User: The target is a thioredoxin-like fold domain-containing protein from the Patescibacteria group.

Target sequence: MIFFLPYIYIIIGHMVTLQVVTVPGCVECRRFEEWWKVNSAQFPNVKFEEINALEQKGQELVFKYSIFSSPGLIINGDLFSTGGVNTEKLAAKLKEL

Starting nanobody, numbered sequentially along its chain: EVQLVESGGGLVQPGGSLRLSCAASGRSVSDFSMAWYRQAPGKGRELVAGILIGGSTYYADSVKGRFTISRDNAKNTLYLQMNSLRPEDTAVYYCAAVDLGSLIDRGGSIRLNVYWGQGTLVTVSS

In silico complex, binder last:
Amino acid sequence: MIFFLPYIYIIIGHMVTLQVVTVPGCVECRRFEEWWKVNSAQFPNVKFEEINALEQKGQELVFKYSIFSSPGLIINGDLFSTGGVNTEKLAAKLKEL
Amino acid sequence: EVQLVESGGGLVQPGGSLRLSCAASGRSVSDFSMAWYRQAPGKGRELVAGILIGGSTYYADSVKGRFTISRDNAKNTLYLQMNSLRPEDTAVYYCAAVDLGSLIDRGGSIRLNVYWGQGTLVTVSS
């Protein structure tokens, strides 16, 4: 566990949260999740969380951010997009944070 | 198909109380997660309170302890009890219902089916 400490210091120093509100059967949600899996190493400072809209936390986010089209992306507590994901704009946004 | 009709808005003095009603027809309120939103003049619409299908409730920080959301399935009606009203609570209040059991595939995205009422005006003024 000692070798995790240097890794933790890097992550803690510039942390960004990315929450993705998904719905079962959502093709655009799966497409984004696959893109994130391939590309997340470029953004080591991003803490990623997937939230199902049908569960309690997801329903609260749907109402709070008016996420009526999946997926809904929330960056540092601010709504970024709903519906299909423009991964170029997302990558640019995460790079400037 | 569901129709939502709000009522109970009006003029009230600061510190007063009002109870808003949202009567549903066509389908049961128990089929939906429901919420109250409000929109003050010149501002965006904001969440006030929500009630999930399972009955869990949640509130905006600005109304916690003053407002109570509830649902009466027998009367097919959603309520918002508003106590200790303040001038900043002045807004048009909207009832919304989200049908999580009826999902619409639109180009690979899933659109939630959301129904809105027409709104009821609440004015808090001395």
């Amino acid at each position: 566990m000692i070798f995790f400490l240097p890794y933790i210091y890097i992550i803690i120093g510039h942390m960004v949260t990315l929450q993705v509100v998904t719905v079962p059967g959502c093709v655009e949600c799966r497409r984004f999740e696959e893109w994130w899996k391939v590309n997340s190493a470029q953004f080591p400072n991003v803490k990623f969380e997937e939230i199902n809209a049908l569960e309690q936390k997801g329903q609260e986010l749907v109402f709070k951010y008016s996420i009526f089209s999946s997926p809904g992306l929330i960056i540092n507590g601010d709504l970024f997009s709903t519906g299909g994901v423009n991964t170029e704009k997302l990558a640019a946004k995460l790079k400037e944070l | 198909e569901v129709q939502l009709v709000e009522s109970g808005g009006g003029l009230v003095q600061p510190g007063g109380s009002l109870r808003l009603s949202c009567a549903a027809s066509g389908r049961s309120v128990s089929d939906f997660s429901m919420a109250w939103y409000r929109q003050a003049p010149g501002k965006g619409r904001e969440l006030v309170a929500g009630i999930l299908i399972g009955g869990s409730t949640y509130y905006a920080d600005s109304v916690k302890g003053r407002f109570t959301i509830s649902r009466d399935n027998a009367k097919n009606t959603l309520y918002l009890q508003m106590n200790s009203l303040r001038p900043e609570d002045t807004a048009v209040y909207y009832c919304a219902a989200v049908d999580l059991g009826s999902l619409i595939d639109r180009g690979g995205s899933i659109r939630l089916n959301v129904y809105w009422g027409q709104g009821t005006l609440v004015t808090v003024s001395s």

All structures here are computed, so every effect on binding is a prediction rather than a measurement.

What does Y58→L do in the binder's CDR2?

Reply: It is predicted to improve binding, and this design becomes the parent sequence. Leucine lies against target E60 and F63, as tyrosine does, and binder L52 now reaches F63 too. Removing the long phenolic side chain may let CDR2 settle around that ring.

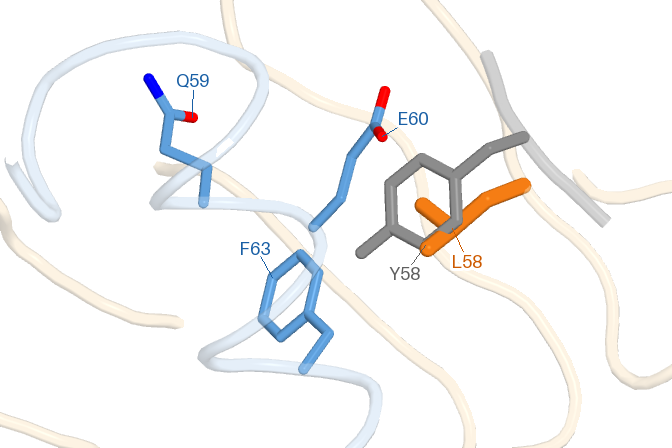
Y58→L near target Q59, E60 and F63, with the old side chain gray, the new one orange and target residues blue. Each close-up shows one of several predicted models, with close polar atoms joined by dashes; only those that persist from model to model count as bonds in the text.

User: What about G50→A, also in CDR2?

Reply: Predicted binding is about the same, so G50 stays. The added methyl turns a glancing contact with target F63 into real packing, but binder L58 loses F63 and binder L52 loses target Q56. The gain and losses may cancel.

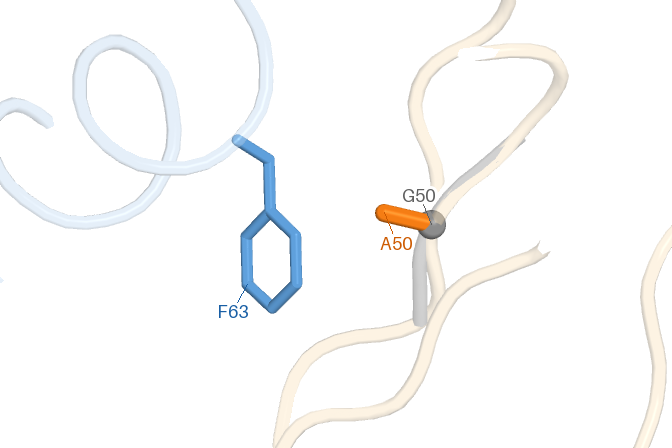
G50→A beside target F63.

User: How does I53→Y/L58→N/L100→F/I110→Q fare?

Reply: It scores level with the parent sequence and is not kept. In CDR2, Y53 only grazes target Q59, while N58 gives up leucine's packing against E60 and F63. In CDR3, F100 adds target A53, V62 and F63 to its contacts, and Q110 adds a hydrogen bond to the target's G25 backbone. One loop may be compensating for the other.

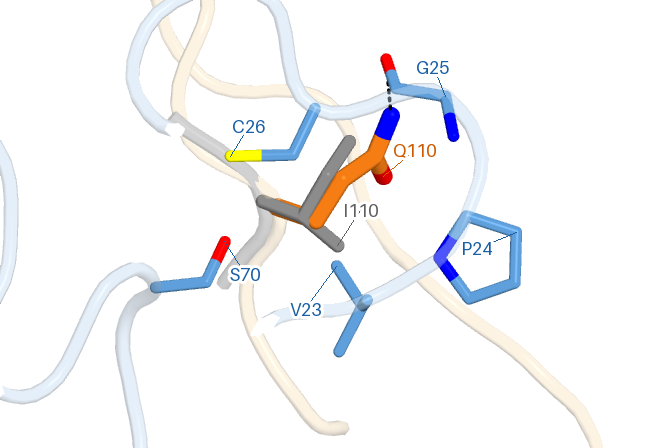
I110→Q with target V23, P24, G25, C26 and S70.

User: And V98→F in CDR3?

Reply: The modelled interaction is essentially unchanged, and valine remains. Valine touches target F63, while phenylalanine also reaches V62 and F68. The ring evidently has room, but the contacts do not explain why the extra packing brings no gain.

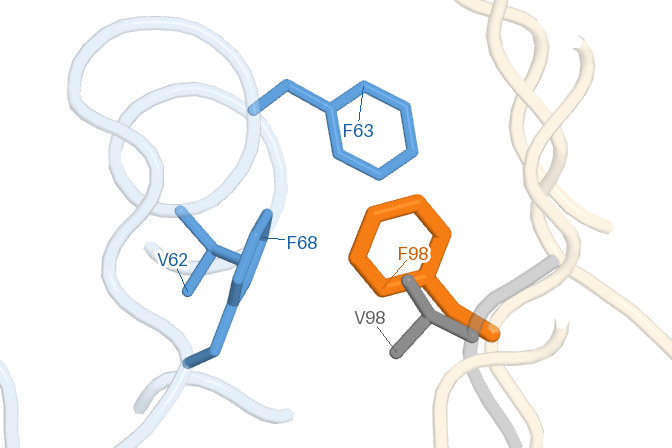
V98→F among target V62, F63 and F68.

User: What happens with V114→I, later in that loop?

Reply: The two designs are comparable by the score, so V114 stays. Either side chain rests on target F68, and isoleucine's extra carbon finds no new partner.

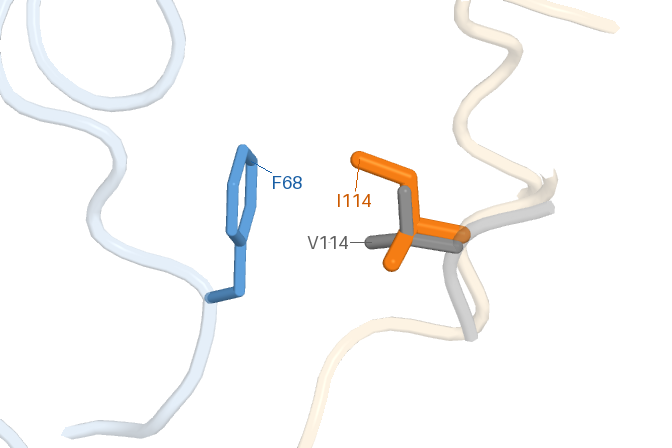
V114→I next to target F68.

User: What is the effect of S33→D in CDR1?

Reply: Predicted binding is stronger, and D33 joins the parent sequence. Aspartate keeps serine's contact with target F63 but loses its hydrogen bond to Q59. No salt bridge appears for the new charge, so the contacts leave this gain unexplained.

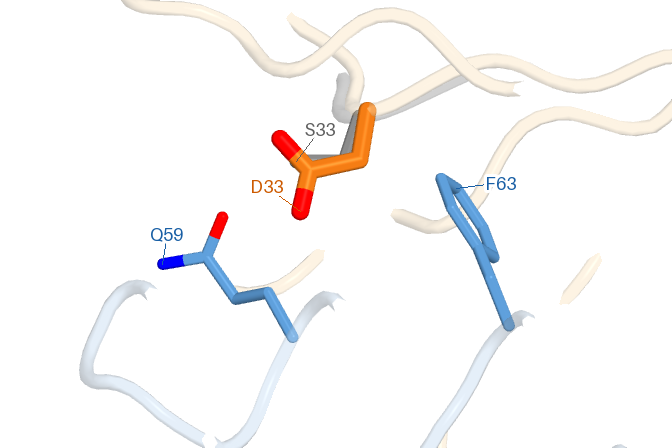
S33→D with target Q59 and F63.

User: How about I110→M in CDR3?

Reply: It makes no appreciable difference to predicted binding, and I110 is retained. Methionine covers the same target residues, V23, G25 and C26, and the main-chain hydrogen bonds to S70 persist. Binder L103 picks up target V23, but this looks like an even exchange of hydrophobic side chains.

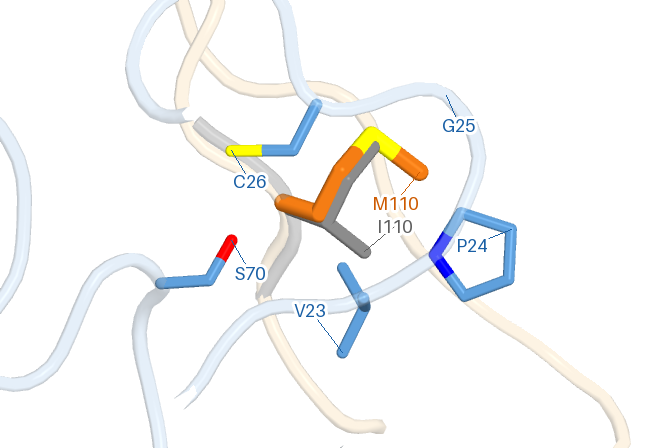
I110→M alongside target V23, P24, G25, C26 and S70.

User: What comes of S28→T/S102→K/R111→Q/N113→A?

Reply: This design scores above the parent sequence, and all four mutations carry forward. Binder positions 28 in CDR1 and 102 and 113 in CDR3 have no lasting target contact before or after, and 111 only brushes target F68 and S69 either way. Binder L103 gains contact with target V23, but it also does so with I110→M, to no benefit. An effect on loop shape is possible, and no single mutation can take the credit.

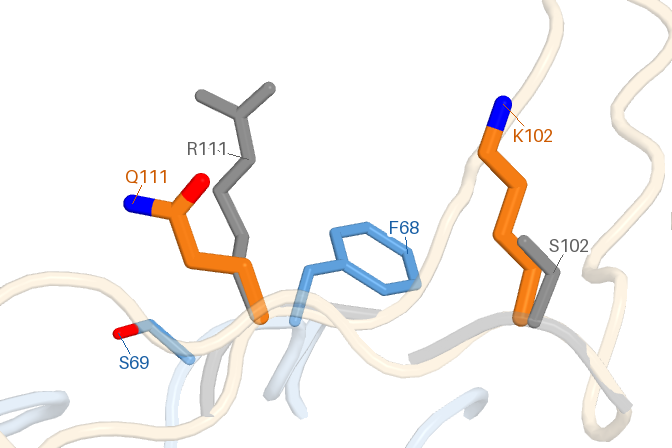
R111→Q and S102→K, shown with target F68 and S69.

User: What if D33→S/L58→Y/Q111→R/A113→N restores those starting residues?

Reply: The modelled interaction gets much weaker, so the parent sequence stands. S33 recovers its hydrogen bond to target Q59, but Y58 holds no stable contact where leucine meets target E60 and F63. Binder 111 stays peripheral and 113 stays out of contact. The decline agrees with the single mutations at 33 and 58, though it cannot be divided among the four.

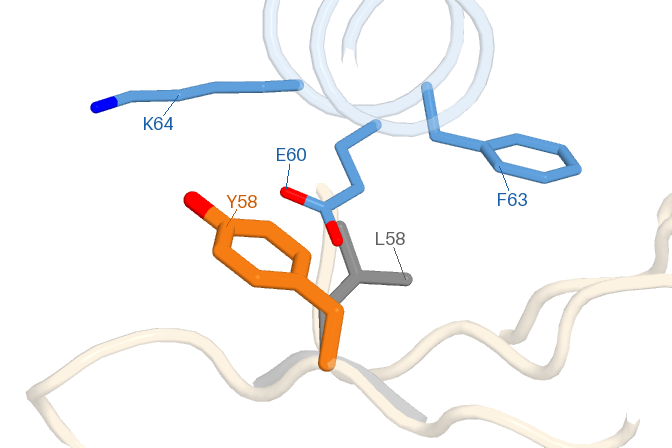
L58→Y near target E60, F63 and K64.

User: Where does L58→F/G101→S/D105→E/V114→A land?

Reply: It roughly ties with the parent sequence by the score and is set aside. F58 preserves the contacts with target E60 and F63, A114 still touches target F68, and CDR3 positions 101 and 105 remain off the interface. Elsewhere, binder D33, S56 and V98 gain target Q59, Q56 and F68 respectively, while binder L52 loses F63 and L100 loses L54. Tolerance of phenylalanine hints that tyrosine's drawback at 58 involves its hydroxyl, although the other mutations could mask a cost.

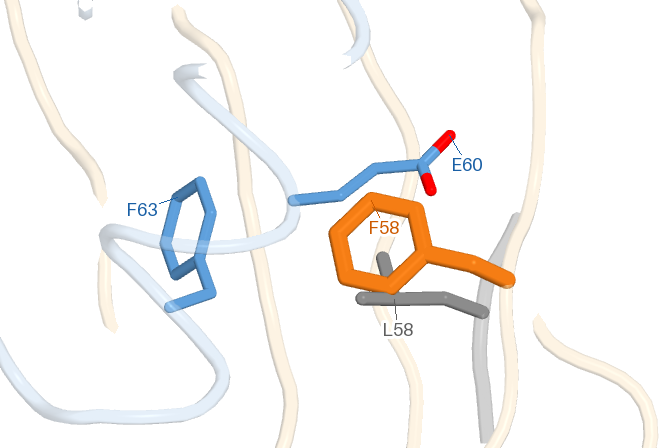
L58→F beside target E60 and F63.

User: What does A35→M do at the end of CDR1?

Reply: It is predicted to impair binding severely, and alanine stays. Methionine still touches target F63, but framework Y37 loses its packing on that ring, and binder L52 loses target Q56 and Q59. The likely reading is that a long side chain crowds the pocket around F63 and displaces neighboring contacts.

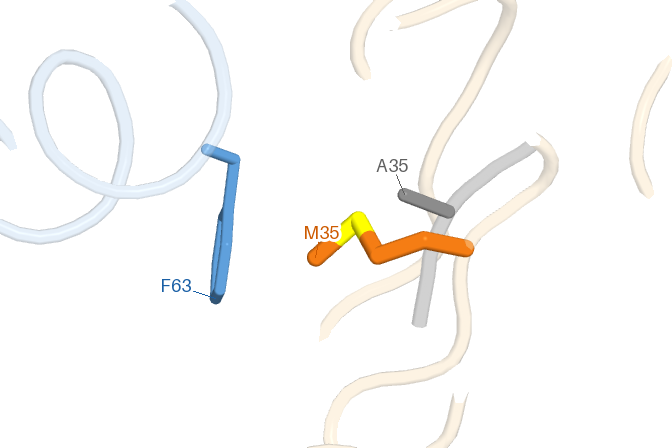
A35→M next to target F63.

User: And D33→L/S56→G/I110→V/Q111→F?

Reply: That design is far inferior by the score and is dropped. L33 adds contact with target Q59 and F111 leans on target S69, while G56 loses a faint touch on target Q56 and the shorter V110 no longer reaches target G25. CDR2 gains contacts with target E60 and Q59, but binder Y37 and V98 lose their packing on F63, and binder L47 loses K64. Disturbance around F63 may matter, though its source is not isolated.

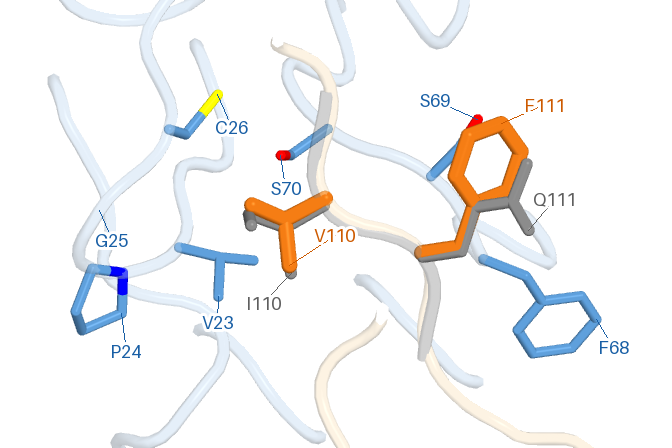
I110→V and Q111→F with target V23, G25, C26, F68, S69 and S70.

User: How does S56→N/L103→I/G108→R/V114→A compare?

Reply: Predicted binding is much weaker, so none of these is adopted. N56 hydrogen-bonds to target Q56, while I103 and A114 keep their partners, V23 and F68. R108 forms a salt bridge with target E28, but loses glycine's backbone bond to V27 and sits near the target's positively charged R31. Binder S109 also loses its bond to target S70, and L100 loses target L54, though V98 gains F68. Lost hydrogen bonds and charge repulsion plausibly outweigh the salt bridge.

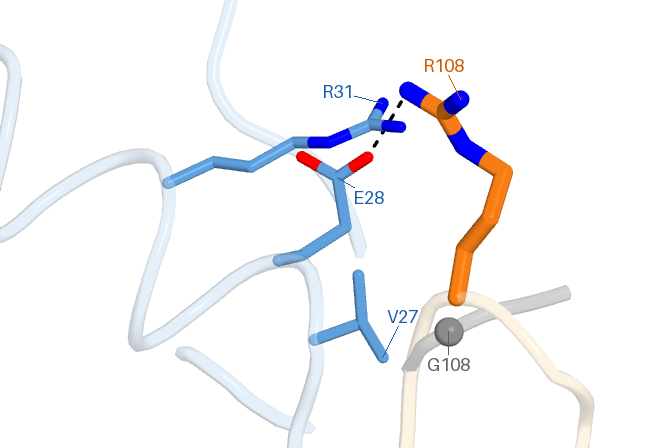
G108→R near target V27, E28 and R31.

User: What about F32→L in CDR1?

Reply: Predicted binding holds steady, and F32 remains. Neither side chain makes a persistent target contact, which probably accounts for the indifference.

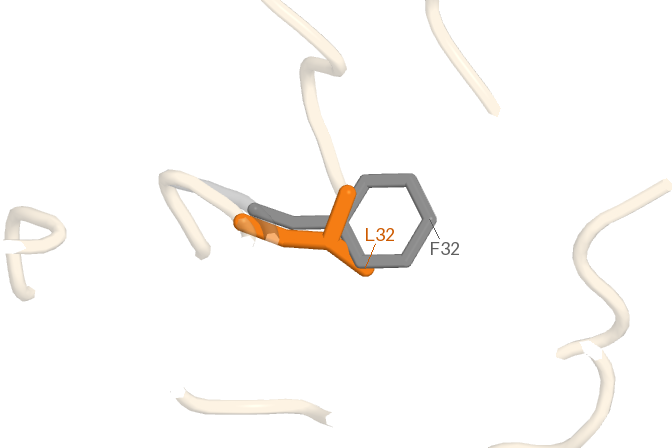
F32→L, with no target residue near enough to draw.

User: And G101→S on its own?

Reply: It scores about the same as the parent sequence, which keeps glycine. This CDR3 position is off the interface with either residue, and the loop appears not to need glycine's flexibility here.

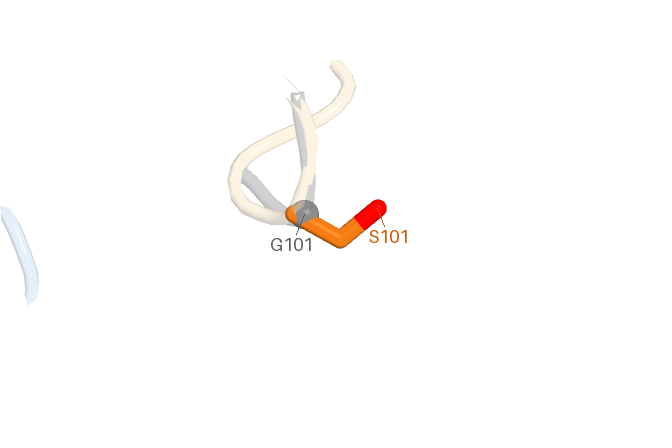
G101→S, with no target residue within drawing range.

User: What follows from T28→S/D33→S/L58→Y/Q111→R?

Reply: The design scores below the parent sequence and is not taken forward. S33 again bonds to target Q59, while Y58 trades leucine's packing on E60 and F63 for a marginal touch on K64. Contacts at binder 28 and 111 do not change. Both sets of reversions suggest that recovering the Q59 bond does not repay what is given up.

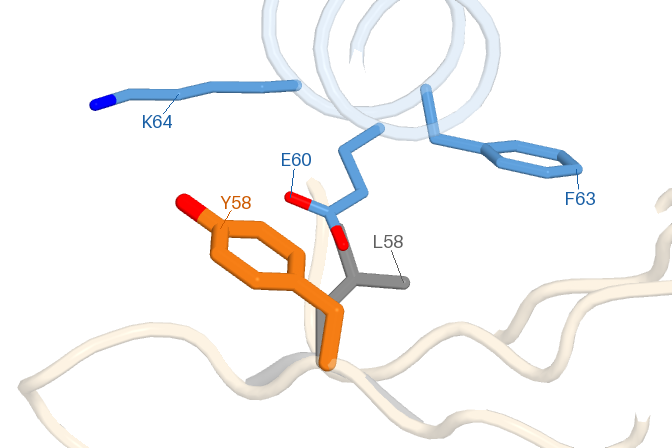
L58→Y with target E60, F63 and K64.

User: What does I110→H do?

Reply: The modelled interaction gets weaker, so isoleucine stays. Histidine keeps target V23, C26 and the main-chain bonds to S70 but loses G25, while binder Q111 gains target S69. Isoleucine, methionine and glutamine all reach G25 in designs that hold their level, whereas histidine and valine miss it in designs that fall. Covering G25 may therefore matter, although glutamine and valine appear only alongside other mutations.

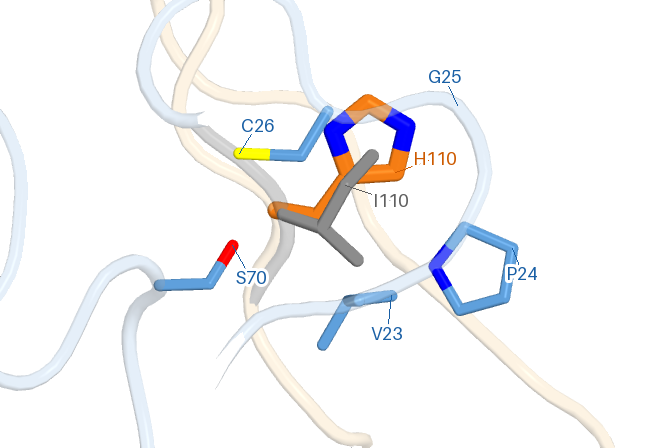
I110→H beside target V23, P24, G25, C26 and S70.

User: How does T28→S/D33→N/G107→R/L112→F turn out?

Reply: It is predicted to impair binding, leaving the parent sequence in place. S28 remains out of contact, N33 bonds to target Q59, and R107 engages target E28, G84 and R31 where glycine only skims E28. F112 keeps target V62 and the F68 backbone bond, adding V23, A53 and L54, and binder K102 and Q111 gain contacts too. However, binder Y37, L100 and L103 lose their packing on target F63, L54 and V23 respectively. The new bulk may displace contacts that fit better.

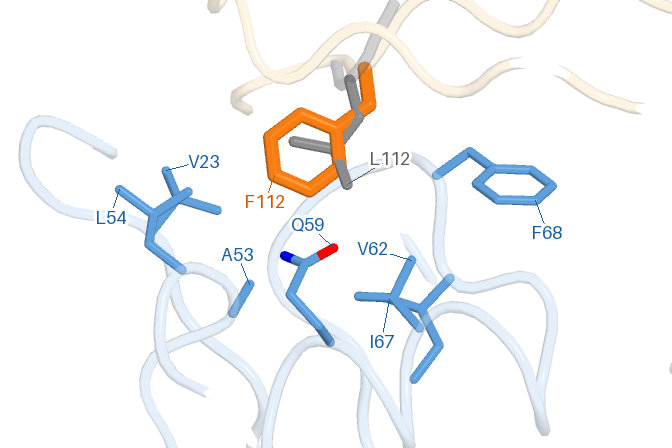
L112→F among target V23, A53, L54, Q59, V62, I67 and F68.

User: What happens with M34→Y/L52→Q/G108→H/V114→L?

Reply: It scores far below the parent sequence and is discarded. Y34, like methionine, only grazes target F63, and L114 keeps target F68. Polar Q52 exchanges leucine's packing on target Q56, Q59 and F63 for a bond to the Q56 backbone, and H108 loses the backbone bond to target V27. Binder L58, S109 and W116 also lose target F63, S70 and F68 respectively. The V27 and S70 losses echo the R108 design, suggesting that this turn suits glycine, though neither design isolates that mutation.

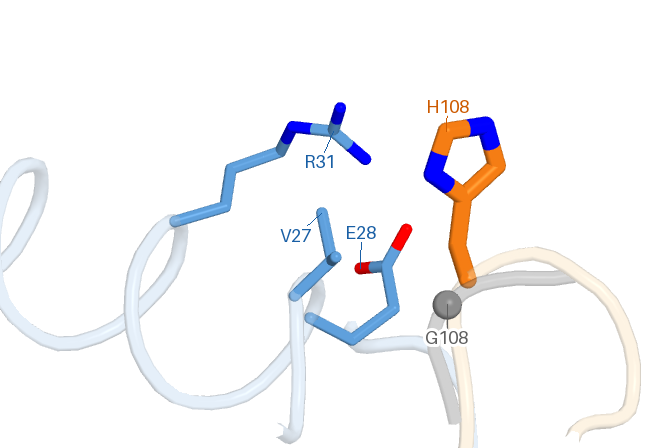
G108→H near target V27, E28 and R31.

User: Which design is best overall?

Reply: The one carrying S28→T/S33→D/Y58→L/S102→K/R111→Q/N113→A. Its predicted binding is far stronger than that of the starting nanobody, and its interface is modelled with confidence.

Its sequence is: EVQLVESGGGLVQPGGSLRLSCAASGRTVSDFDMAWYRQAPGKGRELVAGILIGGSTLYADSVKGRFTISRDNAKNTLYLQMNSLRPEDTAVYYCAAVDLGKLIDRGGSIQLAVYWGQGTLVTVSS

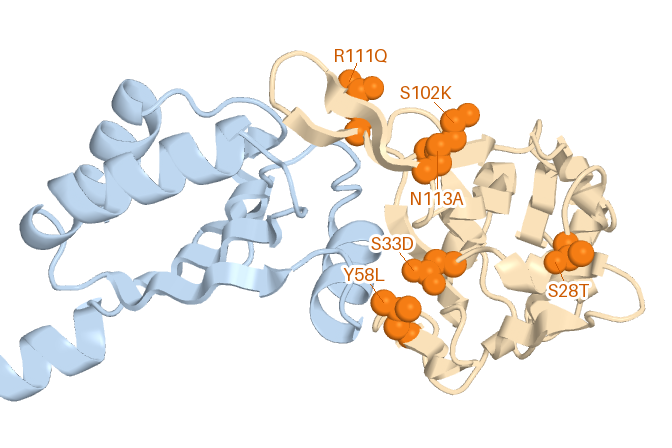
The whole final complex, with the target pale blue, the binder pale orange and side chains that differ from the start as orange spheres.

User: What does this target want from a binder?

Reply: The predictions favor a snug, largely hydrophobic pocket around target F63, formed by binder D33, A35, Y37, L47, L52, L58 and V98. Single mutations support a small residue at 35, aspartate over serine at 33 and leucine over tyrosine at 58.

They also favor a CDR3 that pairs with the target's backbone: binder G108 with V27 and E28, S109 and I110 with S70, and L112 with F68. Glycine seems to suit 108, and 110 appears to need a side chain that covers target G25, as isoleucine and methionine do. Nonpolar side chains complete the site, with binder L100 on target L54, L103 on V23, L112 on V62, and V114 and W116 on F68.

The predictions disfavor methionine at 35 and histidine at 110. Less certainly, because the evidence comes from combined mutations, they disfavor bulk at 108 or 112 and a polar residue at 52. Added contacts alone are a poor guide, and the favored designs preserve both the F63 pocket and the backbone pairing.